A histidine set among methionines is the most distinctive residue of the site studied on the copper chaperone PCu(A)C from Sphaerotilus natans. The binder was a 66-residue miniprotein with two helices.

Target sequence: MSLKHSLRALVACTALFTATGAALAQVTVKDPWVRATVAQQKATGAFMQITSTEPVRLVEAKSAAAKIVEIHEMRMEGDRMMMKAIDALDIVPGRALELKPGSYHVMLIDVVKPVNAGDKVPLTLVIEGRDGKRSAVEVSAEARAMNAARPAAAAPEHKHQH

Starting binder sequence: NKELEKLQKEFEKEIDKLNKELNKLKKKGKKPEQREVFDEQYFLIYKYEIMFEKLGKKLEKEEKQQ

Computed backbone of the complex, before any changes:
């Protein structure tokens, strides 16, 4: 039956195209900022929105601005504020991961010097793709005073392919 | 503005108390307790950001009504 031979040839040609395909993740960071410290303050946070064109995970944050840098979640449990260290956060296409003061954030623990409003604080975000490979996204977060914690203008976007 | 300055001074006083405790804990080598003080600094900052936001809105509203 000639139809069966034609279908097998089409399937074989189609199968050859299936090998073209790892899409590279583009990770974009929007509006990165750090809360400026007061004179003797030693802990603060960094905040941002992160998007990706492919499923990835935020698995680590780094900065020379503090002795310890962790990903944390703040939650209210009744009338008490609670803090929890987080090993990884999923970033799925179509939904920004939001790091914000009352929720997930980058915690800067024991800052090495005061963080003044207008300072640029370098951060490194470690992103893990579905293949388990890790890459770095460099971020320059602007420090903001407490009473100006809301963004007036977006910081430069940072995009990386993985 | 006097109300903003008062709120800022109150925040700085509370942070200073936590920093003094942190320094004592560092001298004693009490690392788990230090981590709790760092968390408390973050909580205090979050609380005062809300208070600053509310005061700012109040003052902006009062200015428009004059």
């Amino acid at each position: 039956m000639s139809l069966k031979h034609s279908l097998r040839a089409l399937v074989a040609c189609t199968a050859l195209f299936t090998a073209t395909g790892a899409a590279l993740a583009q990770v974009t960071v929007k509006d990165p900022w750090v809360r400026a410290t007061v004179a003797q303050q030693k802990a603060t946070g960094a905040f941002m929105q992160i998007t990706s064109t492919e499923p990835v995970r935020l698995v680590e944050a780094k900065s020379a601005a503090a002795k310890i840098v962790e990903i944390h979640e703040m939650r209210m449990e009744g009338d008490r504020m609670m803090m929890k260290a987080i090993d990884a956060l999923d970033i799925v296409p179509g939904r920004a991961l939001e790091l914000k003061p009352g929720s997930y954030h980058v915690m800067l623990i024991d800052v090495v010097k005061p963080v003044n409003a207008g300072d640029k604080v370098p951060l490194t975000l470690v992103i893990e793709g579905r293949d388990g490979k890790r890459s770095a996204v460099e971020v320059s977060a602007e420090a903001r005073a407490m009473n100006a914690a809301r963004p007036a203008a977006a910081a430069p976007e940072h995009k990386h392919q993985h | 503005n006097k109300e903003l300055e008062k709120l800022q001074k109150e925040f700085e006083k509370e942070i200073d108390k936590l920093n003094k405790e942190l320094n004592k804990l560092k001298k004693k080598g009490k690392k788990p307790e230090q981590r709790e003080v760092f968390d408390e600094q973050y909580f205090l900052i979050y609380k005062y950001e809300i208070m600053f936001e509310k005061l700012g809105k109040k003052l902006e509203k009062e200015e428009k009504q004059q």

All structures and binding outcomes described here were computed, and none was measured.

In the starting model, binder Y42 on helix 2 hydrogen-bonded to that histidine, target H105, while binder F43 lay against target M74, M81, M82 and M83. Helix 1 followed the target loop from V38 to K42. Each variant was built on and compared with the parent sequence, meaning the best design up to that point. Substitutions always refer to the binder.

## Variant 1: G56F

G56F was strongly favored by the calculation and became the parent sequence. The glycine, on helix 2, had made no stable contact, whereas phenylalanine lay along the target loop at N147, A148, A149 and R150. The ring probably buried previously unused surface, and replacing glycine may also have steadied the helix.

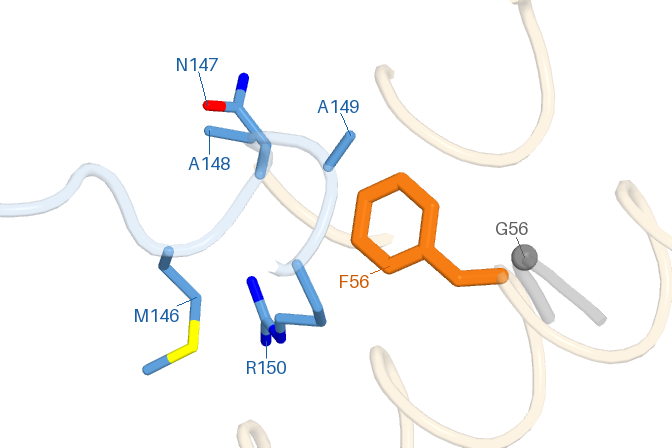
G56F beside target M146 to R150, with the old side chain in gray, the new one in orange and target residues in blue. The close-ups each come from a single predicted structure, whose polar contacts are dashed; some don't hold up in repeat predictions, and the text doesn't count them.

## Variant 2: E49M

E49M was predicted to destabilize the complex severely and was dropped. On helix 2, glutamate had formed salt bridges with target R35 and R150. Methionine instead touched target W33, R35, P101 and M146. Nonpolar packing was apparently a poor exchange for a negative charge near the arginines.

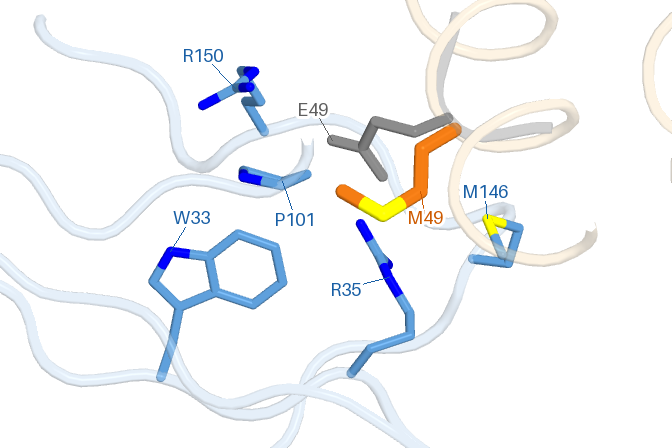
E49M with target W33, R35, P101, M146 and R150.

## Variant 3: Y48H

The modelled interface deteriorated sharply with Y48H, which was not retained. Both rings rested on target M146 from helix 2, so the contacts did not readily explain the loss. The smaller, more polar histidine may have covered the methionine less well. Elsewhere, binder I15 lost target V38 and gained A39.

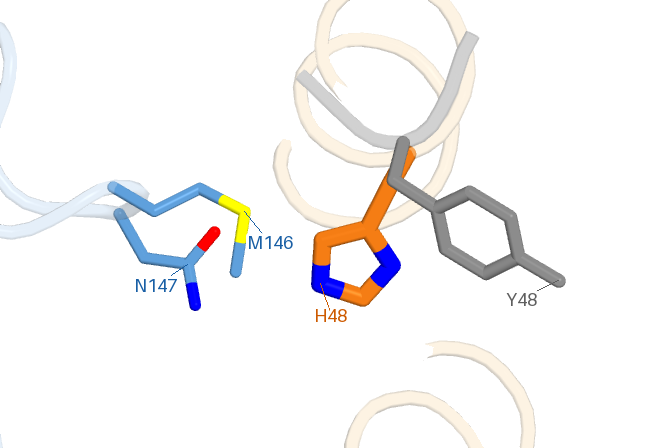
Y48H with target M146 and N147.

## Variant 4: F11L/N19I/I45V

F11L/N19I/I45V was expected to leave affinity about the same, and the parent sequence stood. On helix 1, leucine kept the phenylalanine's contacts with target V38 and M146, while I19 traded a hydrogen bond to the target Q40 backbone for packing along Q40, Q41 and K42. On helix 2, V45 still met target R35 and M146 but no longer T44. Small gains and losses may have cancelled.

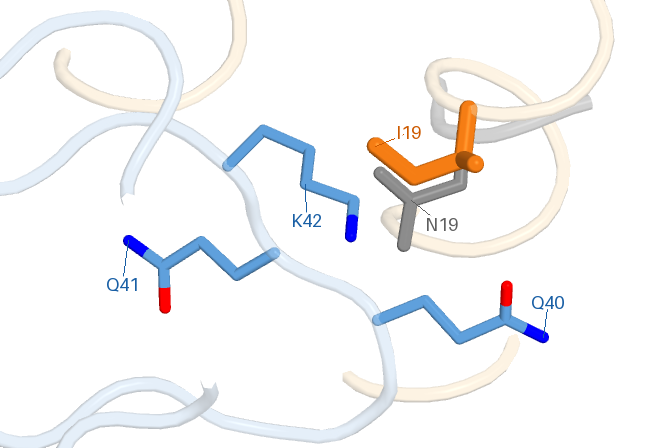
N19I with target Q40, Q41 and K42.

## Variant 5: R35A/I45F/E49K

The calculation heavily disfavored R35A/I45F/E49K, and it was discarded. No reliable binding arrangement emerged, so only the old contacts could be read. Binder R35 had paired with target E70, and binder E49 with target R35 and R150. Alanine removed the first charge, lysine reversed the second, and phenylalanine added bulk where binder I45 had met target R35, T44 and M146. Any of these helix 2 changes could have contributed.

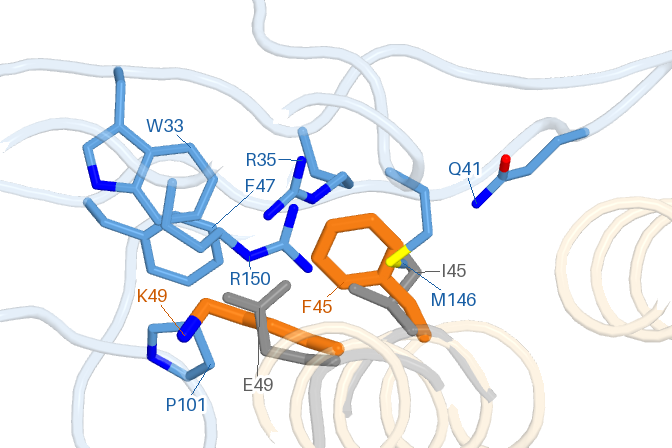
I45F and E49K, laid onto the parent's pose, with target W33, R35, Q41, F47, P101, M146 and R150.

## Variant 6: F11N/F43K/F52W

F11N/F43K/F52W was expected to reduce affinity greatly and was set aside. Asparagine lost the contacts of binder F11 with target V38 and M146. K43 hydrogen-bonded to the target M81 backbone but lost M74 and M82, and W52 kept target M146 without N147. Polar groups probably suited these nonpolar surfaces poorly, though no single substitution could be blamed.

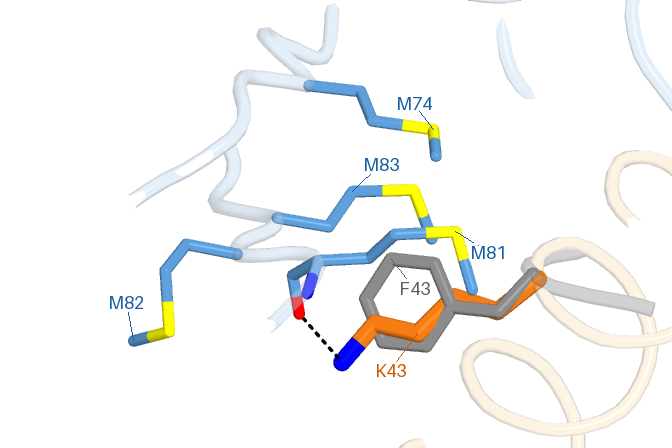
F43K with target M74, M81, M82 and M83.

## Variant 7: F43I

F43I was expected to hurt considerably, leaving the parent sequence in place. Isoleucine kept target M74 and M81 but lost M82 and M83. Since both side chains are hydrophobic, shape was the likelier cause: isoleucine branches close to the backbone and may have fitted the methionine cluster badly.

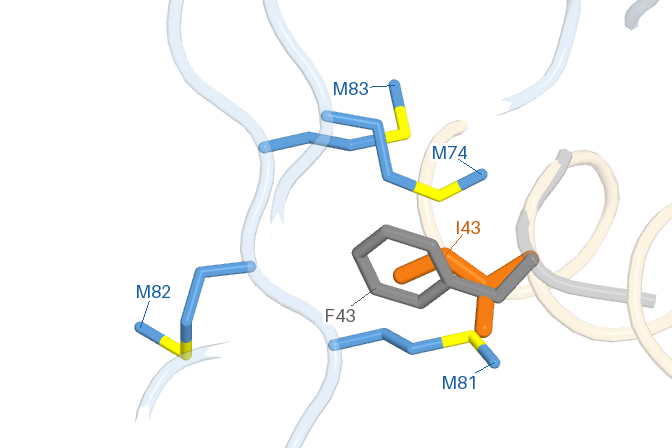
F43I with target M74, M81, M82 and M83.

## Variant 8: D16A/Q41M/I45A

The modelled interface improved with D16A/Q41M/I45A, which became the new parent sequence. Position 16, on helix 1, only grazed the target before and after. On helix 2, M41 gave up the glutamine's hydrogen bonds to the backbone of target K42 and A43 and lay against target Q41 and K42. A45 kept target R35 but lost T44 and M146, while binder Q8 and N19 formed new hydrogen bonds to target N147 and Q40, respectively. Less bulk at position 45 may have let the binder settle, and all three new residues favor helices, but their effects were not separated.

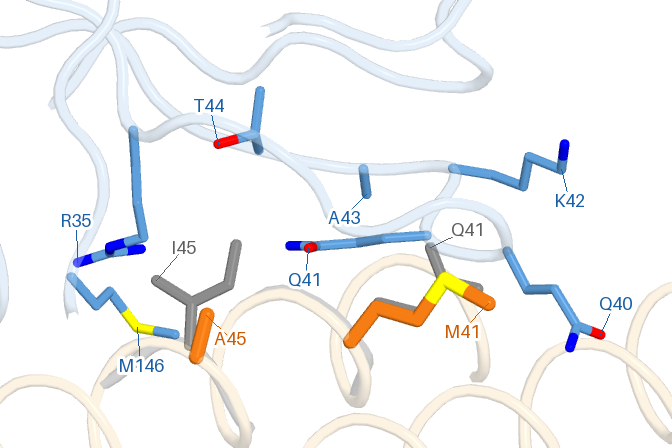
Q41M and I45A with target R35, Q40 to T44 and M146.

## Variant 9: N1L/Y42W/A45W

N1L/Y42W/A45W was predicted to destabilize the complex and was not kept. Position 1, at the binder's terminus, had no lasting contact in either form. W42 stayed against target H105 but lost the tyrosine's hydrogen bond to it, along with the contact to target M74. W45 reached beyond target R35 to F47 and P101. The missing bond, crowding by the tryptophans, or both may have been responsible.

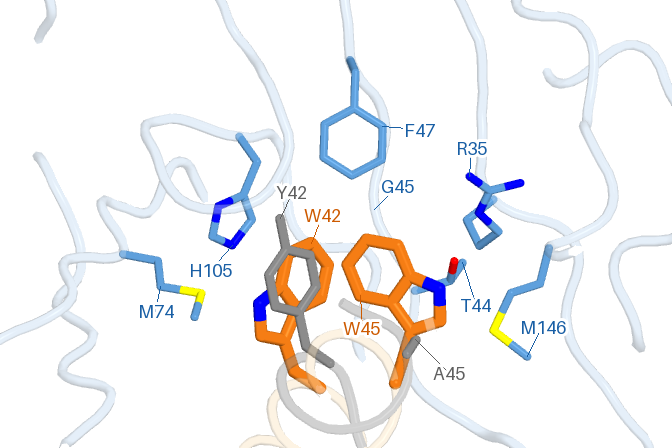
Y42W and A45W with target R35, T44, G45, F47, M74, H105 and M146.

## Variant 10: F43M

The calculation was essentially indifferent to F43M, so phenylalanine stayed. Methionine retained only target M81 from the cluster, yet fared much better than isoleucine had. Lost contacts alone therefore could not explain the isoleucine result. A flexible, unbranched side chain may have been easier to accommodate.

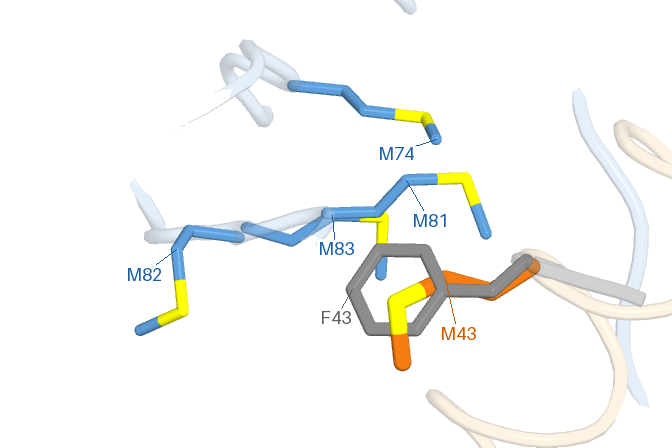
F43M with target M74, M81, M82 and M83.

## Variant 11: F56H/L59F/E60Q

F56H/L59F/E60Q left the modelled interface about as good as before and was not adopted. H56 still lay on target A148 and A149 and hydrogen-bonded to the N147 backbone, suggesting that a polar ring could also serve. Position 59 remained out of contact. Q60 lost the glutamate's salt bridge to target R150, but binder E53 took it up, perhaps compensating.

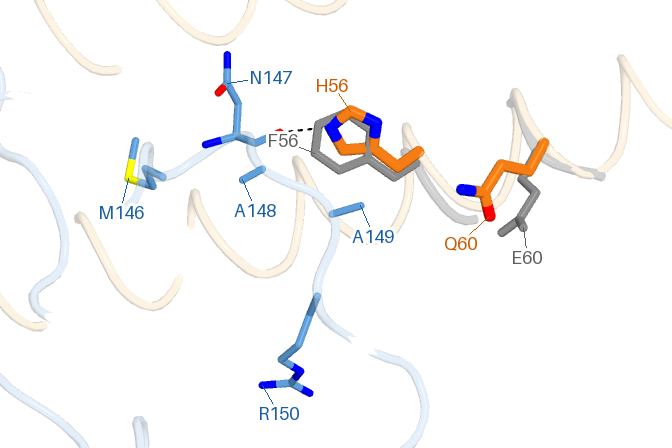
F56H and E60Q with target M146 to R150.

## Variant 12: E12D/R35K/K47H

A large drop in affinity was expected for E12D/R35K/K47H, and it was rejected. The prediction yielded no dependable placement of the binder. In the parent, binder E12 had touched target V38, binder R35 had paired with target E70, and binder K47 had rested on target M81. The first two substitutions kept their charge, so reach or geometry may have mattered, but the cause remained unresolved.

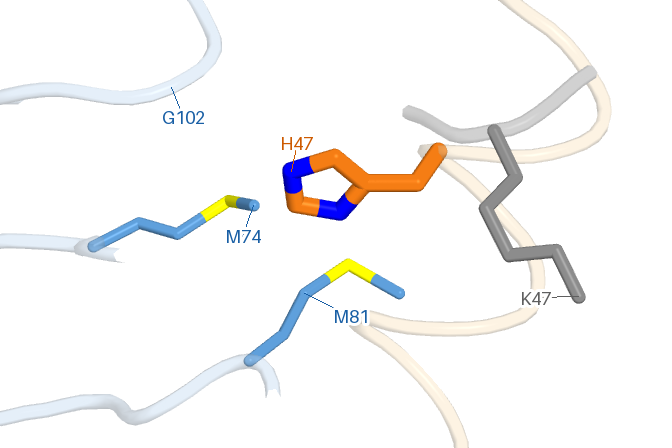
K47H, laid onto the parent's pose, with target M74, M81 and G102.

## Variant 13: L59S

L59S was expected neither to help nor to hurt appreciably, and leucine was retained. Neither side chain engaged the target steadily, consistent with this late part of helix 2 lying outside the interface. A salt bridge appeared between binder E53 and target R150 without evident benefit.

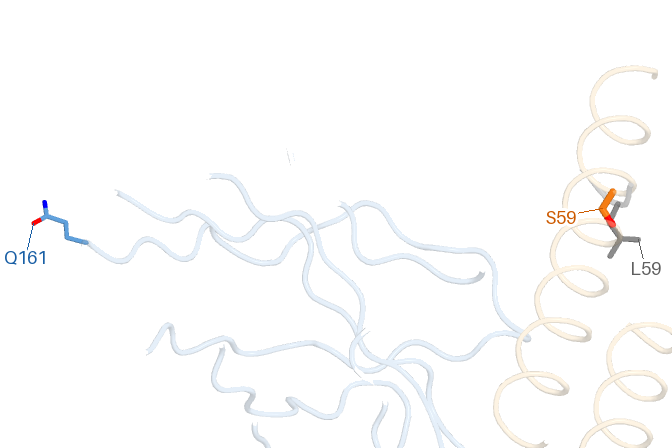
L59S with target Q161.

## Variant 14: D39V

The predicted stability of the complex hardly changed with D39V, and the parent sequence was kept. From helix 2, both aspartate and valine touched target M83, suggesting that this contact did not depend on charge. Binder K47 lost target M81 at no apparent cost.

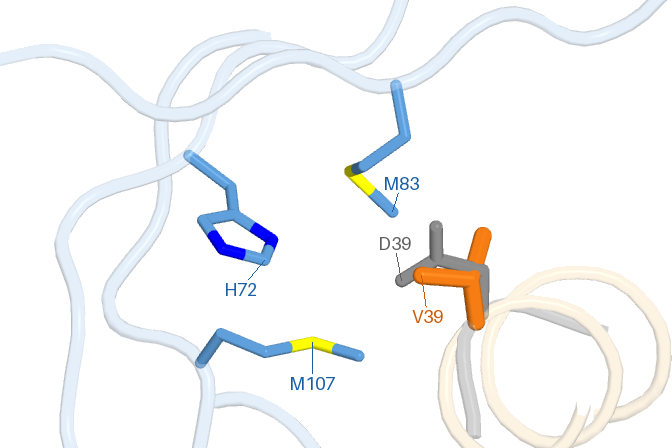
D39V with target H72, M83 and M107.

## Variant 15: F38D/F56T/E63W

With F38D/F56T/E63W the modelled interface deteriorated markedly, and the variant was abandoned. Binder F38, on helix 2, had covered target K42, A43, I109 and D110. Aspartate hydrogen-bonded to the K42 backbone but lost I109 and D110, whose like charge may have repelled it. T56 no longer held the target loop at N147 to A149, and position 63 made no stable contact either way. The binder shifted on the target, plausibly because both rings had been removed together.

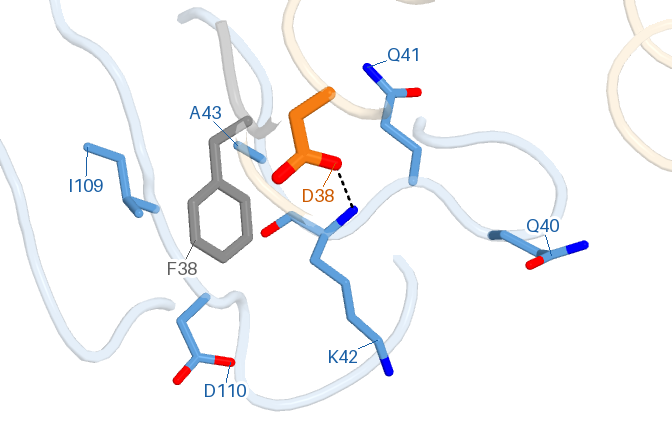
F38D with target Q40 to A43, I109 and D110.

## Variant 16: Y46E

Y46E was neither favored nor disfavored by the calculation and was not carried forward. The tyrosine, on helix 2, had lain against target M74, P101 and G102. Glutamate still touched M74 and P101, hydrogen-bonded to the G102 backbone and formed a salt bridge with target R35. These polar interactions may have offset the loss of the ring.

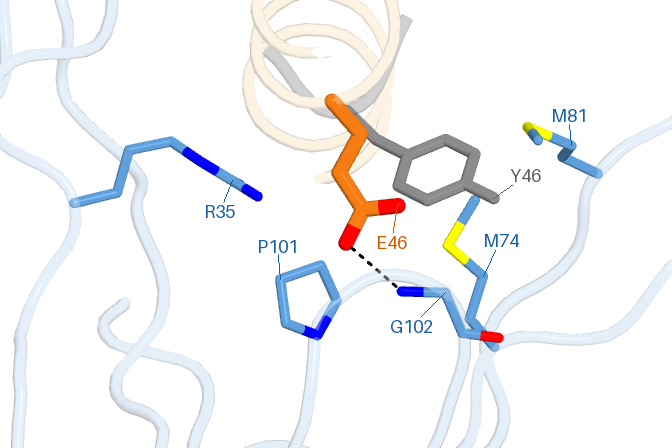
Y46E with target R35, M74, M81, P101 and G102.

## Variant 17: D39E/L59F/E63K

Little change in affinity was expected from D39E/L59F/E63K, and the parent sequence remained. Glutamate touched target M83 as aspartate had, and positions 59 and 63 stayed clear of the target. Binder F43 exchanged target M82 and M83 for M76, suggesting some freedom in how it met the methionines.

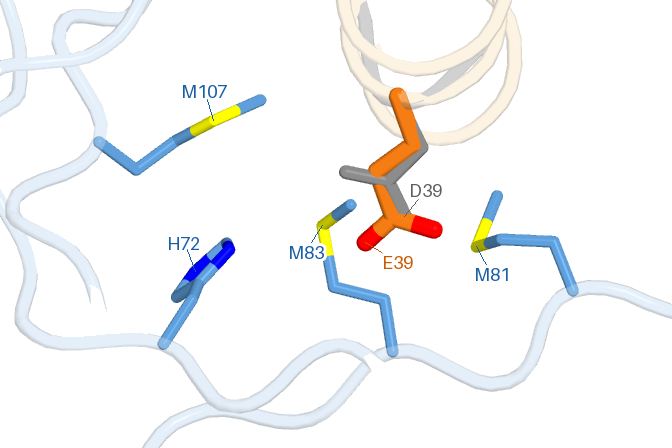
D39E with target H72, M81, M83 and M107.

## Final design

The best design was variant 8, which combined G56F with D16A/Q41M/I45A. The calculation strongly favored it over the starting binder and modelled its interface with confidence.

Final binder sequence: NKELEKLQKEFEKEIAKLNKELNKLKKKGKKPEQREVFDEMYFLAYKYEIMFEKLFKKLEKEEKQQ

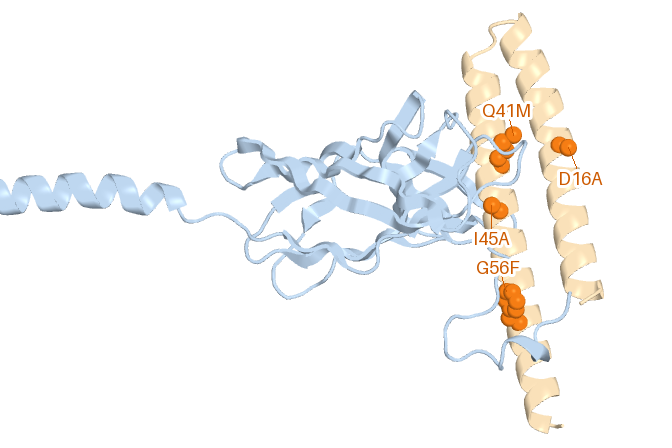
The final complex, with the target in pale blue, the binder in pale orange and side chains that differ from the start as orange spheres.

## What the target wants

The predictions favored a binder that covered the target's nonpolar patches with rings from helix 2. Single substitutions supported phenylalanine over glycine at binder position 56, against target N147 to A149, and tyrosine over histidine at 48, against target M146. They also supported phenylalanine or methionine at 43, facing the methionine cluster, and glutamate at 49, beside target R35.

Combined substitutions gave less certain support for keeping binder Y42 bonded to target H105, binder F38 over target I109 and binder R35 paired with target E70. They likewise pointed to nonpolar residues at binder positions 11 and 41 and a small one at 45. Binder positions 39 and 59 were tolerant, 46 accepted glutamate, and 56 accepted histidine alongside other changes.

The predictions argued against isoleucine at binder position 43, loss of the negative charge at 49 and, more tentatively, large rings at 45 or small polar residues in place of the rings at 38 and 56.